# Designing an antibody Fv against a DUF7513 domain-containing protein

The site on this DUF7513 domain-containing protein is a stretch of strands and loops crowded with aspartate and glutamate. Carboxylates are well hydrated, so a binder that covers them has to repay the cost of displacing that water. All structures and binding effects described here, however plausible, are computed predictions rather than measurements.

Target sequence: MSIFDKYLTGWTFRANRPSLEVGSEIDVFISETNGSAGRAYIGDTELLVEGAGPETVEKQVRVRVTDFDETTATGEGDLVEVVGESSYSG

Starting design: VH: EVQLVQSGAEVKKPGSSVKVSCKASGGSSSIQVISWVRQAPGQGLEWMGVIIIIFGPPNYAQKFQGRVTITADESTSTAYMELSSLRSEDTAVYYCARSQRGPKRRYIAYWGQGTLVTVSS VL: NFMLTQPHSVSESPGKTVTISCTRSSGDIGSYAVQWYQQRPGSAPTTVIYEDDKRPSGVPDRFSGSIDSSSNSASLTISGLKTEDEADYYCQSTGGILSPQVFGGGTKLTVL

This is the structural model for those sequences.
């Protein structure tokens, strides 16, 4: 839950928040998907991931960051690949 | 090709509310970013707020905070803008607009045809 | 919190070149993408420039955009001016997917 997303307009609680660079690749956990795009969180940062289909739900994926707004802690990116999933027996 | 089709013109009394719809069709991206922009007669463009259809919540311009409600229905690809406590100065053409991803940033690329809302007694 | 200031009107003859300025009141204009919209009378706006200097498909190459960091301004330049270019033009700036969209006050272009 990102309680700060609704209250970030004032910036009063900003501390050591990671900054995402456009063009960088990061590994994130997909919490939900609508079938072709997914939502991920990095602490209080929300990231929308184009290409994250149903198979990515609750998996770690690699995302190339395409936009990031530090003031609202929101961004978007493209799915590169599924990275972290159970490797056991599978 | 992306198309945005808005609901028809409305005449409203002061103090009432209006809800304008914007149905999006076409395009390949599942992330649909819809802004609402109004234009009073003879005036410029004024941004009201934005929603991502699949992942609310909306973000509103401060001027309209408390009076505007922007919602979306993903299953019909339709965004809605409701403005309450209408005044005569709310008479305007209300546009929805869809952003498209550019090489570096999203930008508003497509506009609906506009919905005239007239507020008069 | 910033404003985008445009001249109220500009005019120029067919075949000539016109430039419409858009000055940002605070913050570096080069740090954000600037768009330009054309609005003919009675019509919805259409995009003619995005991300400072790029044209959408279908927009003639006589439309160009630029950024001048020293004056903190953007410019829309229309060369080979045609009577059909007579319209209102708005600059706009945005920081991200959910950020507020700030529009300039608009410039009426008259072609005479």
């Amino acid at each position: 839950m990102s309680i700060f997303d609704k209250y970030l307009t004032g910036w009063t609680f900003r501390a050591n928040r990671p900054s995402l660079e456009v063009g960088s690749e990061i590994d994130v956990f997909i919490s939900e998907t609508n079938g072709s795009a997914g939502r991920a969180y990095i602490g209080d940062t929300e990231l929308l991931v184009e290409g994250a289909g149903p198979e990515t739900v609750e998996k770690q994926v690699r995302v190339r960051v395409t936009d990031f707004d530090e003031t609202t802690a929101t961004g978007e990116g493209d799915l590169v690949e599924v990275v972290g999933e159970s490797s056991y027996s599978g | 090709e992306v198309q945005l089709v808005q609901s028809g013109a409305e005449v409203k009394k002061p103090g009432s509310s209006v809800k304008v719809s914007c149905k999006a069709s076409g395009g390949s991206s599942s992330i649909q970013v819809i802004s609402w922009v109004r234009q009073a007669p003879g005036q410029g463009l004024e941004w009201m707020g934005v929603i991502i259809i699949i992942f609310g919540p909306p973000n509103y311009a401060q001027k309209f905070q408390g009076r505007v409600t922007i919602t979306a229905d993903e299953s019909t690809s339709t965004a809605y803008m409701e403005l309450s406590s209408l005044r005569s100065e709310d008479t305007a053409v209300y546009y929805c607009a869809r952003s498209q991803r550019g090489p570096k940033r999203r930008y508003i690329a497509y506009w609906g045809q506009g919905t005239l809302v007239t507020v008069s007694s | 919190n910033f404003m985008l200031t445009q001249p109220h009107s500009v005019s120029e003859s067919p075949g000539k070149t016109v430039t419409i300025s858009c000055t940002r009141s605070s913050g570096d204009i080069g740090s954000y993408a600037v768009q330009w919209y054309q609005q003919r009378p009675g019509s919805a706006p259409t995009t003619v420039i995005y991300e400072d200097d790029k044209r959408p498909s279908g927009v003639p190459d006589r439309f160009s955009g630029s950024i001048d960091s020293s004056s903190n301004s953007a410019s829309l330049t229309i060369s080979g001016l045609k009577t059909e270019d007579e319209a209102d033009y708005y600059c706009q700036s945005t920081g991200g997917i959910l950020s507020p969209q700030v529009f300039g006050g608009g410039t009426k272009l008259t072609v005479l």

Numbering is sequential along each chain. Binder residues carry a VH or VL label, and unlabelled residues belong to the target. Each step mutates the working design, the best so far.

## 1. VH positions 54, 57 and 106

This step combines VH p.Ile54Thr, p.Pro57Leu and p.Arg106Trp. In CDR-H2, VH Ile54 rests against Asn34 and VH Pro57 has no steady contact. In CDR-H3, VH Arg106 forms a salt bridge with Glu76.

In simulations of the complex, the variant binds far less favorably than the starting design, which stays. No reliable pose emerges, but tryptophan cannot replace the lost positive charge, a possible cause.

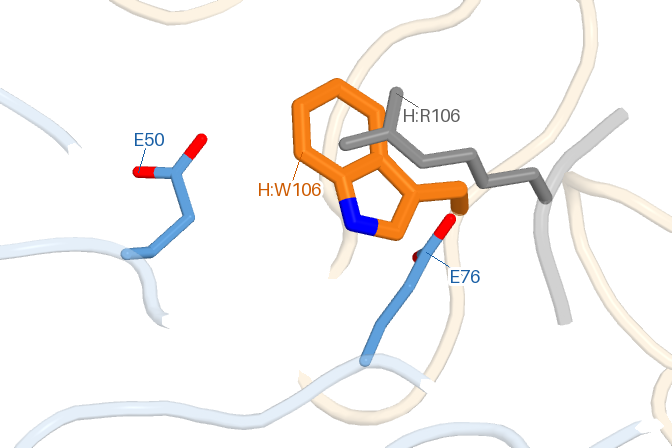
VH p.Arg106Trp near Glu50 and Glu76, with the old side chain gray, the new one orange and target residues blue. Dashes in these pictures mark polar contacts in a single prediction; the text goes by what most predictions agree on, which may be fewer bonds.

## 2. VH positions 30 and 106

VH p.Ser30His changes a CDR-H1 serine that hydrogen-bonds to Ser36 and Glu50, while VH p.Arg106Tyr replaces a partner of Glu76.

Once both are introduced, the Fv is predicted to become a much weaker binder. Its placement is uncertain, and neither mutation can be blamed alone, though the loss of arginine echoes step 1.

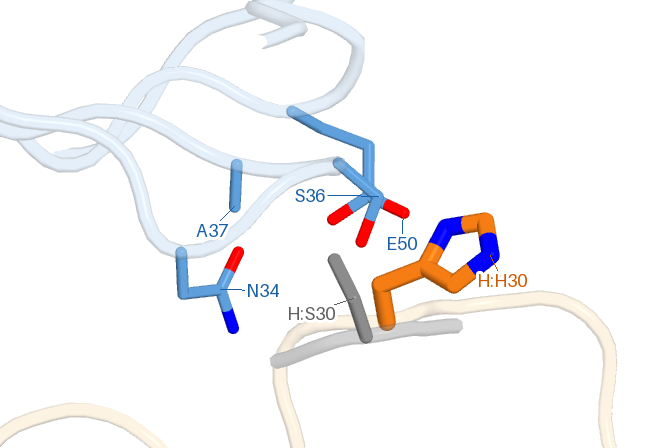
VH p.Ser30His beside Asn34, Ser36, Ala37 and Glu50.

## 3. VH positions 30 and 55, VL position 97

VH p.Ser30Asn and p.Phe55Glu accompany VL p.Ile97Lys. VH Ser30 bonds to Ser36 and Glu50, and VH Phe55 covers Glu32, Ala37, Gly38, Arg39 and Leu48. In CDR-L3, VL Ile97 grazes Asp67, Thr74 and Glu76.

Following these mutations, the Fv is expected to bind much more weakly. The new contacts are unresolved, but exchanging a packed ring for a carboxylate on an acidic surface is probably costly.

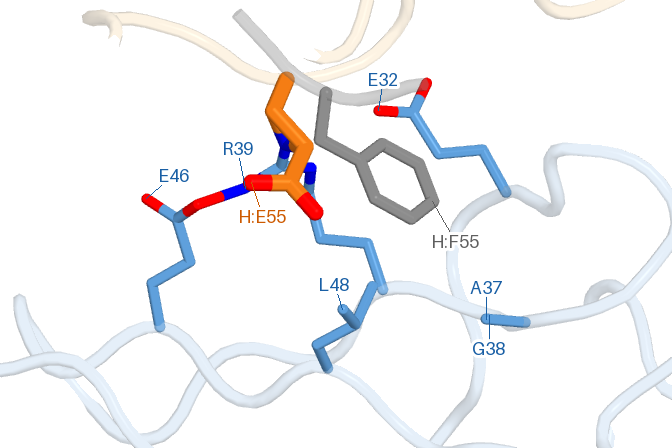
VH p.Phe55Glu among Glu32, Ala37, Gly38, Arg39 and Leu48.

## 4. VH positions 29 and 52

VH p.Ser29Gly removes a CDR-H1 side chain that hydrogen-bonds to Glu50. VH p.Ile52Trp enlarges a CDR-H2 residue lying against Leu48.

Predicted binding surpasses that of the working design, and both mutations carry forward. VH Trp52 spans Glu46, Leu48, Thr74 and Glu76, hydrogen-bonding to the last. VH Gly29 only brushes Glu50, but VH Ile31 gains a backbone bond to it, while VH Gly56 loses one to Arg39. The benefit could come from the broad indole, a more adaptable loop, or both.

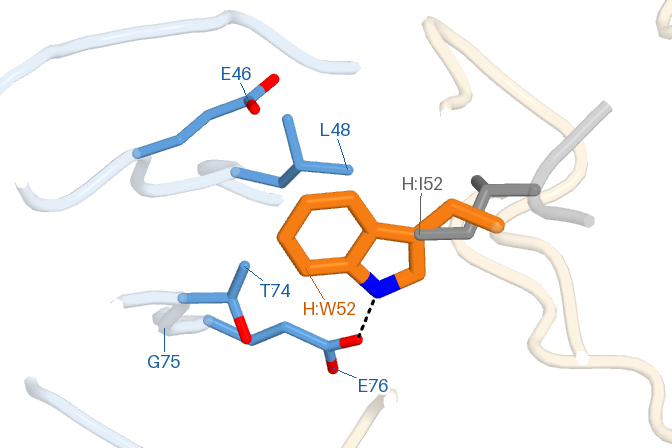
VH p.Ile52Trp with Glu46, Leu48, Thr74 and Glu76.

## 5. VH positions 30 and 52, VL position 97

VH p.Ser30His and VL p.Ile97Phe join the reversion VH p.Trp52Ile. VH Ser30 bonds to Ser36 and Glu50, and VH Trp52 makes the contacts just described. VL Ile97 now lies against Asp67, Gly75 and Glu76, with a backbone bond to Asp69.

In simulations, this variant binds far more favorably and becomes the working design. VH His30 keeps the Glu50 bonds and leans on Ser36. VL Phe97 spreads across Asp67, Phe68, Asp69 and Glu76, while VH Ile52 scarcely reaches Leu48. The new rings plausibly improve packing, though their shares cannot be separated.

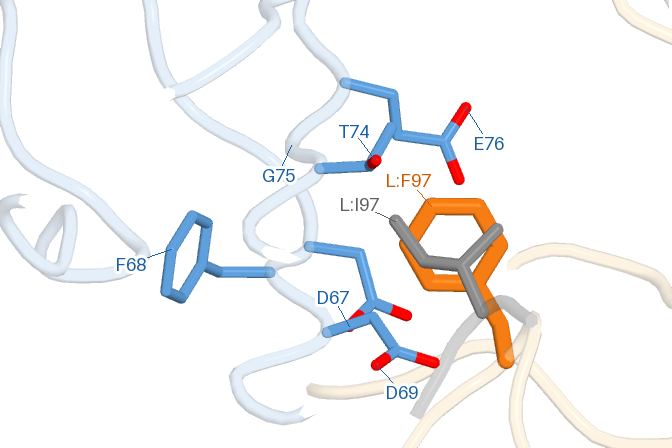
VL p.Ile97Phe alongside Asp67, Phe68, Asp69 and Glu76.

## 6. VH positions 30, 31 and 104

The mutations are VH p.His30Lys, p.Ile31Arg and p.Lys104Arg. VH His30 engages Ser36 and Glu50, VH Ile31 sits on Ala37, Leu48 and Glu50, and VH Lys104 skims Val22 and Thr66.

With these in place, the Fv becomes a much weaker binder in the model and has no dependable pose. Although the target is acidic, long cations may fit poorly at this partly nonpolar patch.

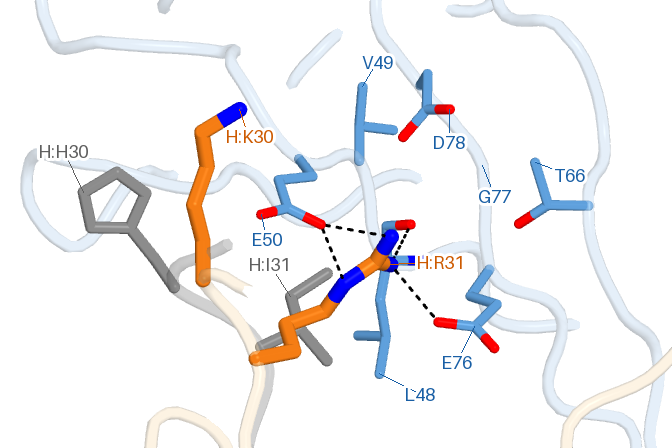
VH p.Ile31Arg and p.His30Lys near Leu48, Glu50, Glu76 and Asp78.

## 7. VH positions 101 and 106, VL position 95

VH p.Arg101Ser and p.Arg106Lys come with VL p.Gly95Asn. In CDR-H3, VH Arg101 lies against Thr66 and forms salt bridges with Glu76 and Asp78. VH Arg106 pairs with Glu76 and has a backbone bond to Asp67. VL Gly95 grazes Glu70.

Following these mutations, the Fv is predicted to bind more weakly. VH Lys106 preserves the arginine's contacts, but VH Ser101 hardly reaches Glu76 and VL Asn95 finds no steady partner. The missing VH Arg101 salt bridges are the likeliest cost.

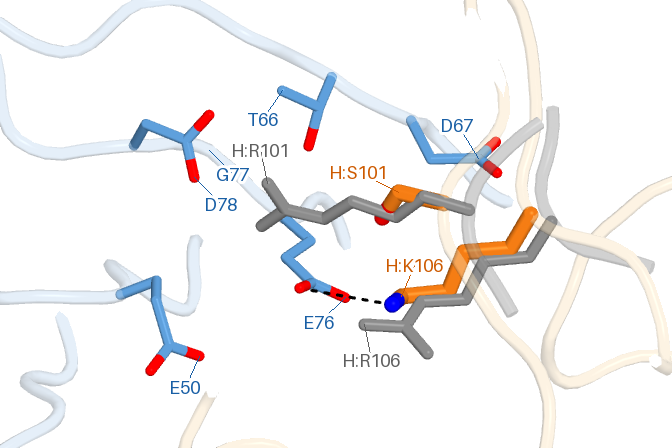
VH p.Arg106Lys and p.Arg101Ser with Thr66, Asp67, Glu76 and Asp78.

## 8. VH positions 101 and 106

VH p.Arg101Asn and p.Arg106Asn put short, neutral amides in place of the arginines that engage Glu76 and Asp78.

Computed binding trails that of the working design by a wide margin. No trustworthy pose is available, but the result suggests that polarity cannot substitute for charge and reach.

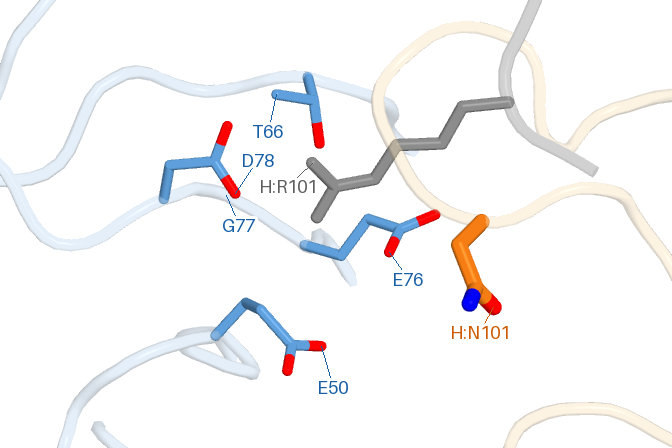
VH p.Arg101Asn overlaid on the working design's pose, near Thr66, Glu76 and Asp78.

## 9. VH position 105, VL positions 98 and 99

VH p.Arg105Tyr replaces an arginine that pairs with Asp67 and bonds to the Phe68 backbone. VL p.Leu98Asn and p.Ser99Ala alter residues with backbone bonds to Asp69. VL Leu98 also touches Thr74, and the VL Ser99 hydroxyl bonds to Asp69.

In simulations, the variant binds far less favorably and cannot be placed reliably. Losing the charge, the leucine packing or the hydroxyl could each contribute.

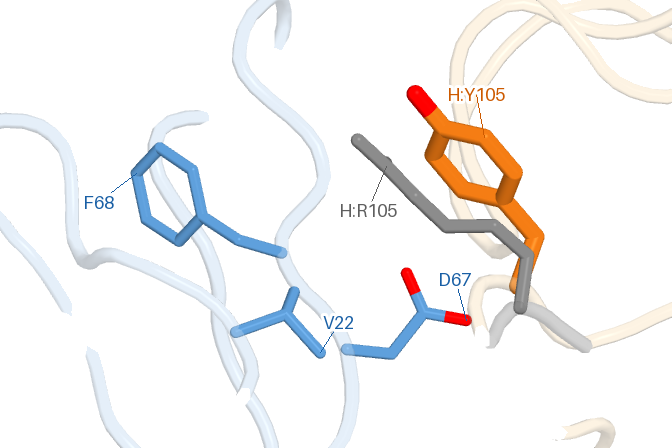
VH p.Arg105Tyr overlaid on the working design's pose, near Val22, Asp67 and Phe68.

## 10. VH positions 31 and 106, VL position 97

This step makes VH p.Ile31Lys, VH p.Arg106Tyr and VL p.Phe97Tyr. VH Ile31 covers Ala37, Leu48 and Glu50, VH Arg106 pairs with Glu76, and VL Phe97 lies along Asp67 to Asp69.

Once these are introduced, the Fv is expected to be a much weaker binder. Its geometry is unresolved. Both VH positions feature in earlier losses, so the added hydroxyl on VL cannot be judged separately.

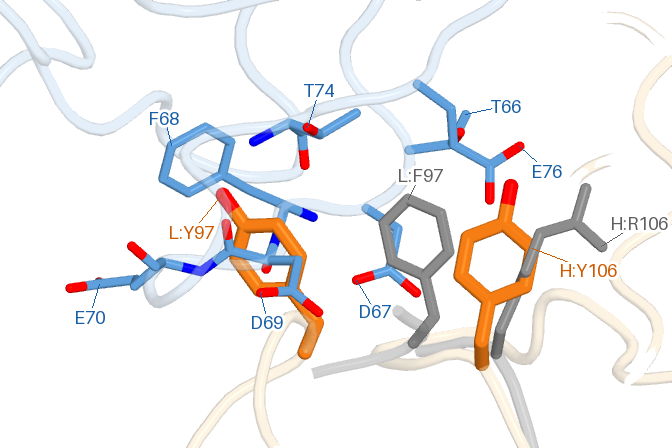
VL p.Phe97Tyr and VH p.Arg106Tyr overlaid on the working design's pose, near Asp67, Phe68, Asp69 and Glu76.

## 11. VH position 101, VL position 98

VH p.Arg101His changes the partner of Glu76 and Asp78. VL p.Leu98Thr shortens a residue that contacts Thr74 and Asp69.

Following this pair, the modelled Fv binds much more weakly. VH His101 touches Thr66 and hydrogen-bonds to Glu76, but forms no salt bridge. VL Thr98 loses the backbone bond to Asp69 and only brushes Thr74. Both losses probably matter.

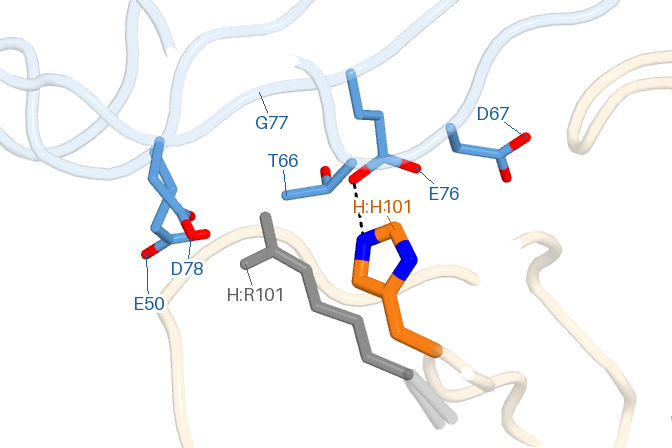
VH p.Arg101His beside Thr66, Glu76 and Asp78.

## 12. VH positions 54, 56 and 106

VH p.Ile54Leu and p.Gly56Arg alter residues with backbone bonds to Asn34 and Arg39, respectively. VH p.Arg106Leu removes a charge facing Glu76.

Predicted binding falls far behind that of the working design. VH Leu54 rests on Asn34 and Ala37, and VH Arg56 gains a Glu46 salt bridge and a Thr74 hydrogen bond, but both backbone bonds disappear. VH Leu106 keeps only its backbone bond to Asp67. The new ion pair apparently cannot repay these losses.

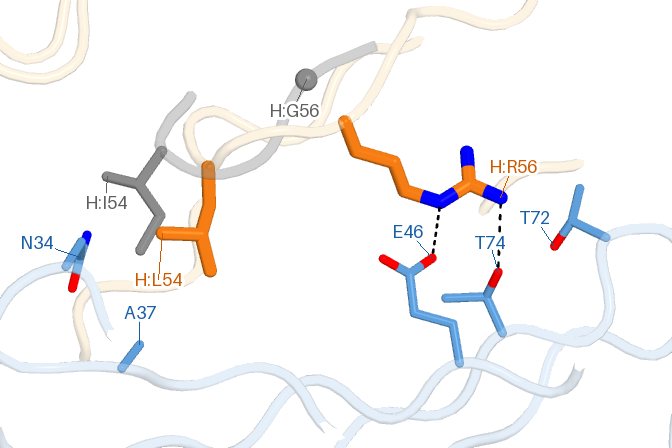
VH p.Ile54Leu and p.Gly56Arg with Asn34, Ala37, Glu46 and Thr74.

## 13. VH positions 54 and 106, VL position 97

The mutations are VH p.Ile54Thr, VH p.Arg106Asp and VL p.Phe97Ile. VH Ile54 has a backbone bond to Asn34, while VH Arg106 and VL Phe97 both contact Asp67 and Glu76.

In simulations, the variant binds far less favorably, with no convincing pose. Aspartate probably turns attraction to Glu76 into repulsion, and reduced VL packing may add to the cost.

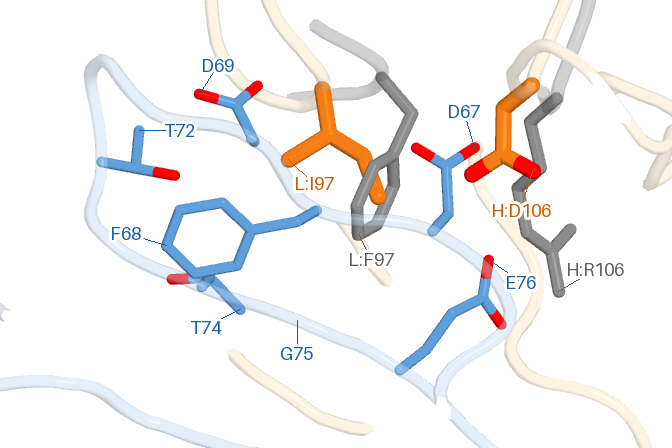
VL p.Phe97Ile and VH p.Arg106Asp overlaid on the working design's pose, near Asp67, Phe68, Asp69 and Glu76.

## 14. VH position 106, VL positions 32 and 97

VH p.Arg106Asp and VL p.Phe97Ile again alter the contacts with Asp67 and Glu76, now with VL p.Tyr32Asp at a CDR-L1 position lacking a steady partner.

With all three introduced, the Fv is predicted to become a much weaker binder. Its contacts cannot be assigned, but the resemblance to step 13 points to the shared mutations.

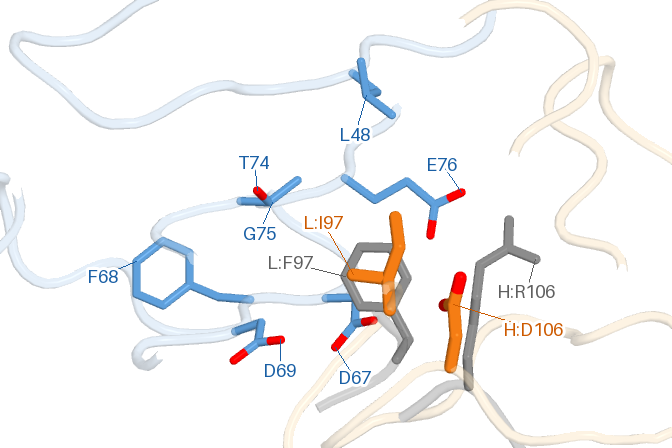
VL p.Phe97Ile and VH p.Arg106Asp beside Asp67, Asp69, Thr74 and Glu76.

## 15. VH positions 101 and 106, VL position 95

VH p.Arg101Tyr and p.Arg106Ser replace the arginines at Glu76 and Asp78. VL p.Gly95Ala adds a methyl group where glycine skims Glu70.

Following these mutations, the Fv is expected to bind much more weakly, and its orientation is uncertain. As in step 8, neutral polar groups seem poor substitutes for the cations.

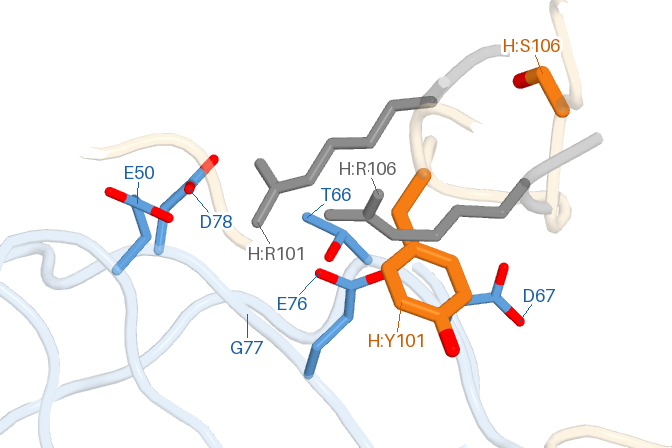
VH p.Arg101Tyr and p.Arg106Ser overlaid on the working design's pose, near Thr66, Asp67, Glu76 and Asp78.

## 16. VH positions 59 and 106

VH p.Asn59Thr changes a CDR-H2 residue that just reaches Thr72, and VH p.Arg106His changes a salt-bridge partner of Glu76.

Computed binding lags far behind that of the working design. VH Thr59 has no steady contact. VH His106 touches and hydrogen-bonds to Asp67 and Glu76, yet the salt bridge is gone. Because VH Asn59 is peripheral, this step strengthens the inference that a shorter, mostly neutral histidine cannot stand in for arginine.

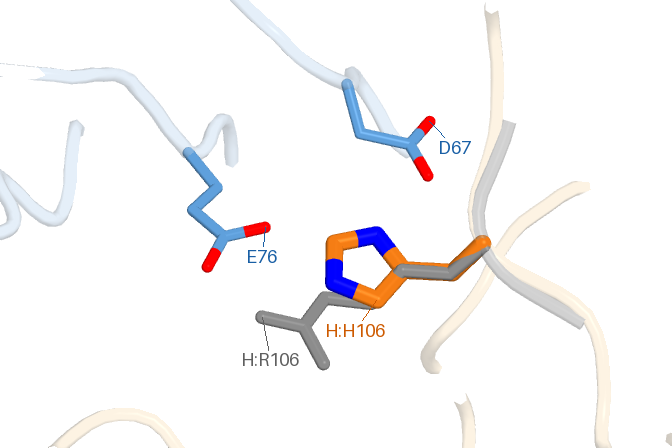
VH p.Arg106His with Asp67 and Glu76.

## 17. VH positions 30, 31 and 56

VH p.His30Asn and p.Ile31His alter residues with backbone bonds to Glu50, the isoleucine also covering Ala37 and Leu48. VH p.Gly56Lys replaces the glycine bonded to Arg39.

In simulations, the variant binds far less favorably. VH Asn30 contacts only Ser36, VH His31 keeps the packing and hydrogen-bonds to Glu50 and Glu76, and VH Lys56 pairs with Glu46 and bonds to Thr74. Backbone bonds to Glu50, Arg39 and Asn34 vanish, which may outweigh the side-chain gains.

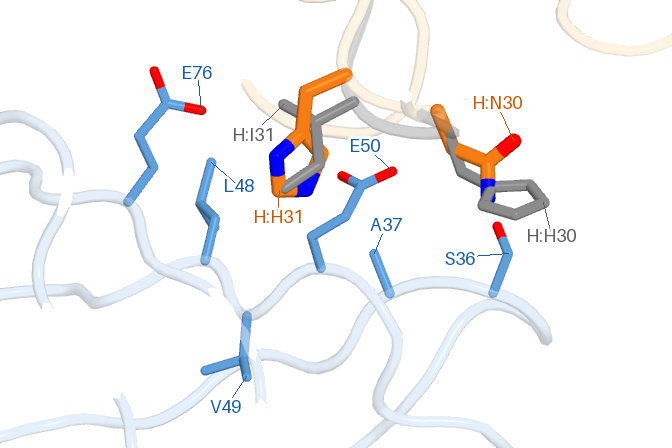
VH p.Ile31His and p.His30Asn among Ser36, Ala37, Leu48, Glu50 and Glu76.

## 18. VH position 52, VL position 98

VH p.Ile52Leu changes a residue grazing Leu48. VL p.Leu98Arg replaces the leucine that touches Thr74 and has a backbone bond to Asp69.

Once both are introduced, the Fv is predicted to be neither appreciably tighter nor weaker, so the working design stays. VH Leu52 still grazes Leu48. VL Arg98 keeps the backbone bond and adds a Glu46 salt bridge and a Thr74 hydrogen bond. Desolvation, or contacts lost elsewhere with Asn34 and Glu76, may cancel the gain.

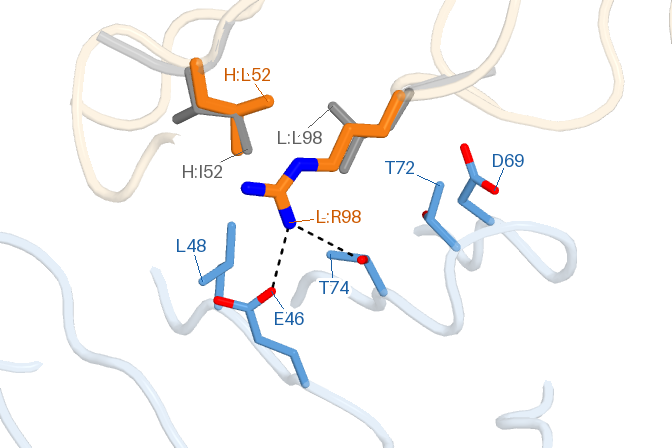
VL p.Leu98Arg and VH p.Ile52Leu with Glu46, Leu48, Asp69, Thr72 and Thr74.

## The resulting design

The best design comes from step 5 and is predicted to bind far better than the start, with a confidently modelled interface. It carries VH p.Ser29Gly, VH p.Ser30His and VL p.Ile97Phe.

Final design: VH: EVQLVQSGAEVKKPGSSVKVSCKASGGSGHIQVISWVRQAPGQGLEWMGVIIIIFGPPNYAQKFQGRVTITADESTSTAYMELSSLRSEDTAVYYCARSQRGPKRRYIAYWGQGTLVTVSS VL: NFMLTQPHSVSESPGKTVTISCTRSSGDIGSYAVQWYQQRPGSAPTTVIYEDDKRPSGVPDRFSGSIDSSSNSASLTISGLKTEDEADYYCQSTGGFLSPQVFGGGTKLTVL

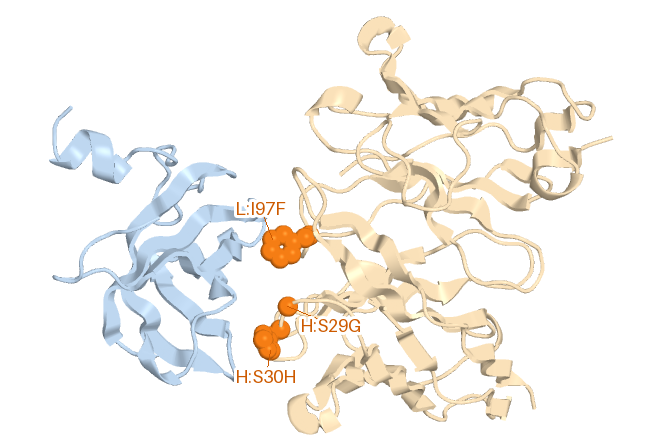
The whole final complex, with the target pale blue, the binder pale orange and side chains that differ from the start as orange spheres.

## What this target wants from a binder

The predictions favor long cations in CDR-H3: VH Arg101 at Glu76 and Asp78, VH Arg105 at Asp67, and VH Arg106 at Glu76. At VH position 106, lysine preserves the salt bridge, whereas every variant with a neutral or acidic residue there fares far worse. No mutation is tested alone, so these preferences remain inferences.

Around those charges, the predictions favor close packing and backbone hydrogen bonds. VH Ile31 and VH Phe55 supply nonpolar cover for Ala37 and Leu48, while VH His30 hydrogen-bonds to Glu50. VH Ile54 and framework VH Glu74 hold Asn34, and the small VH Gly56 holds Arg39. In CDR-L3, aromatic VL Phe97 lies along Asp67 to Asp69 and joins VL Leu98 and VL Ser99 in bonding to Asp69. VH position 52 and VL position 98 appear to allow some variation.

The predictions argue against neutralizing the CDR-H3 arginines, charging VH positions 31 or 55, or trading backbone bonds for new side-chain contacts. Positive charge seems to help only where it fits, since no variant that adds a salt bridge to Glu46 improves predicted binding.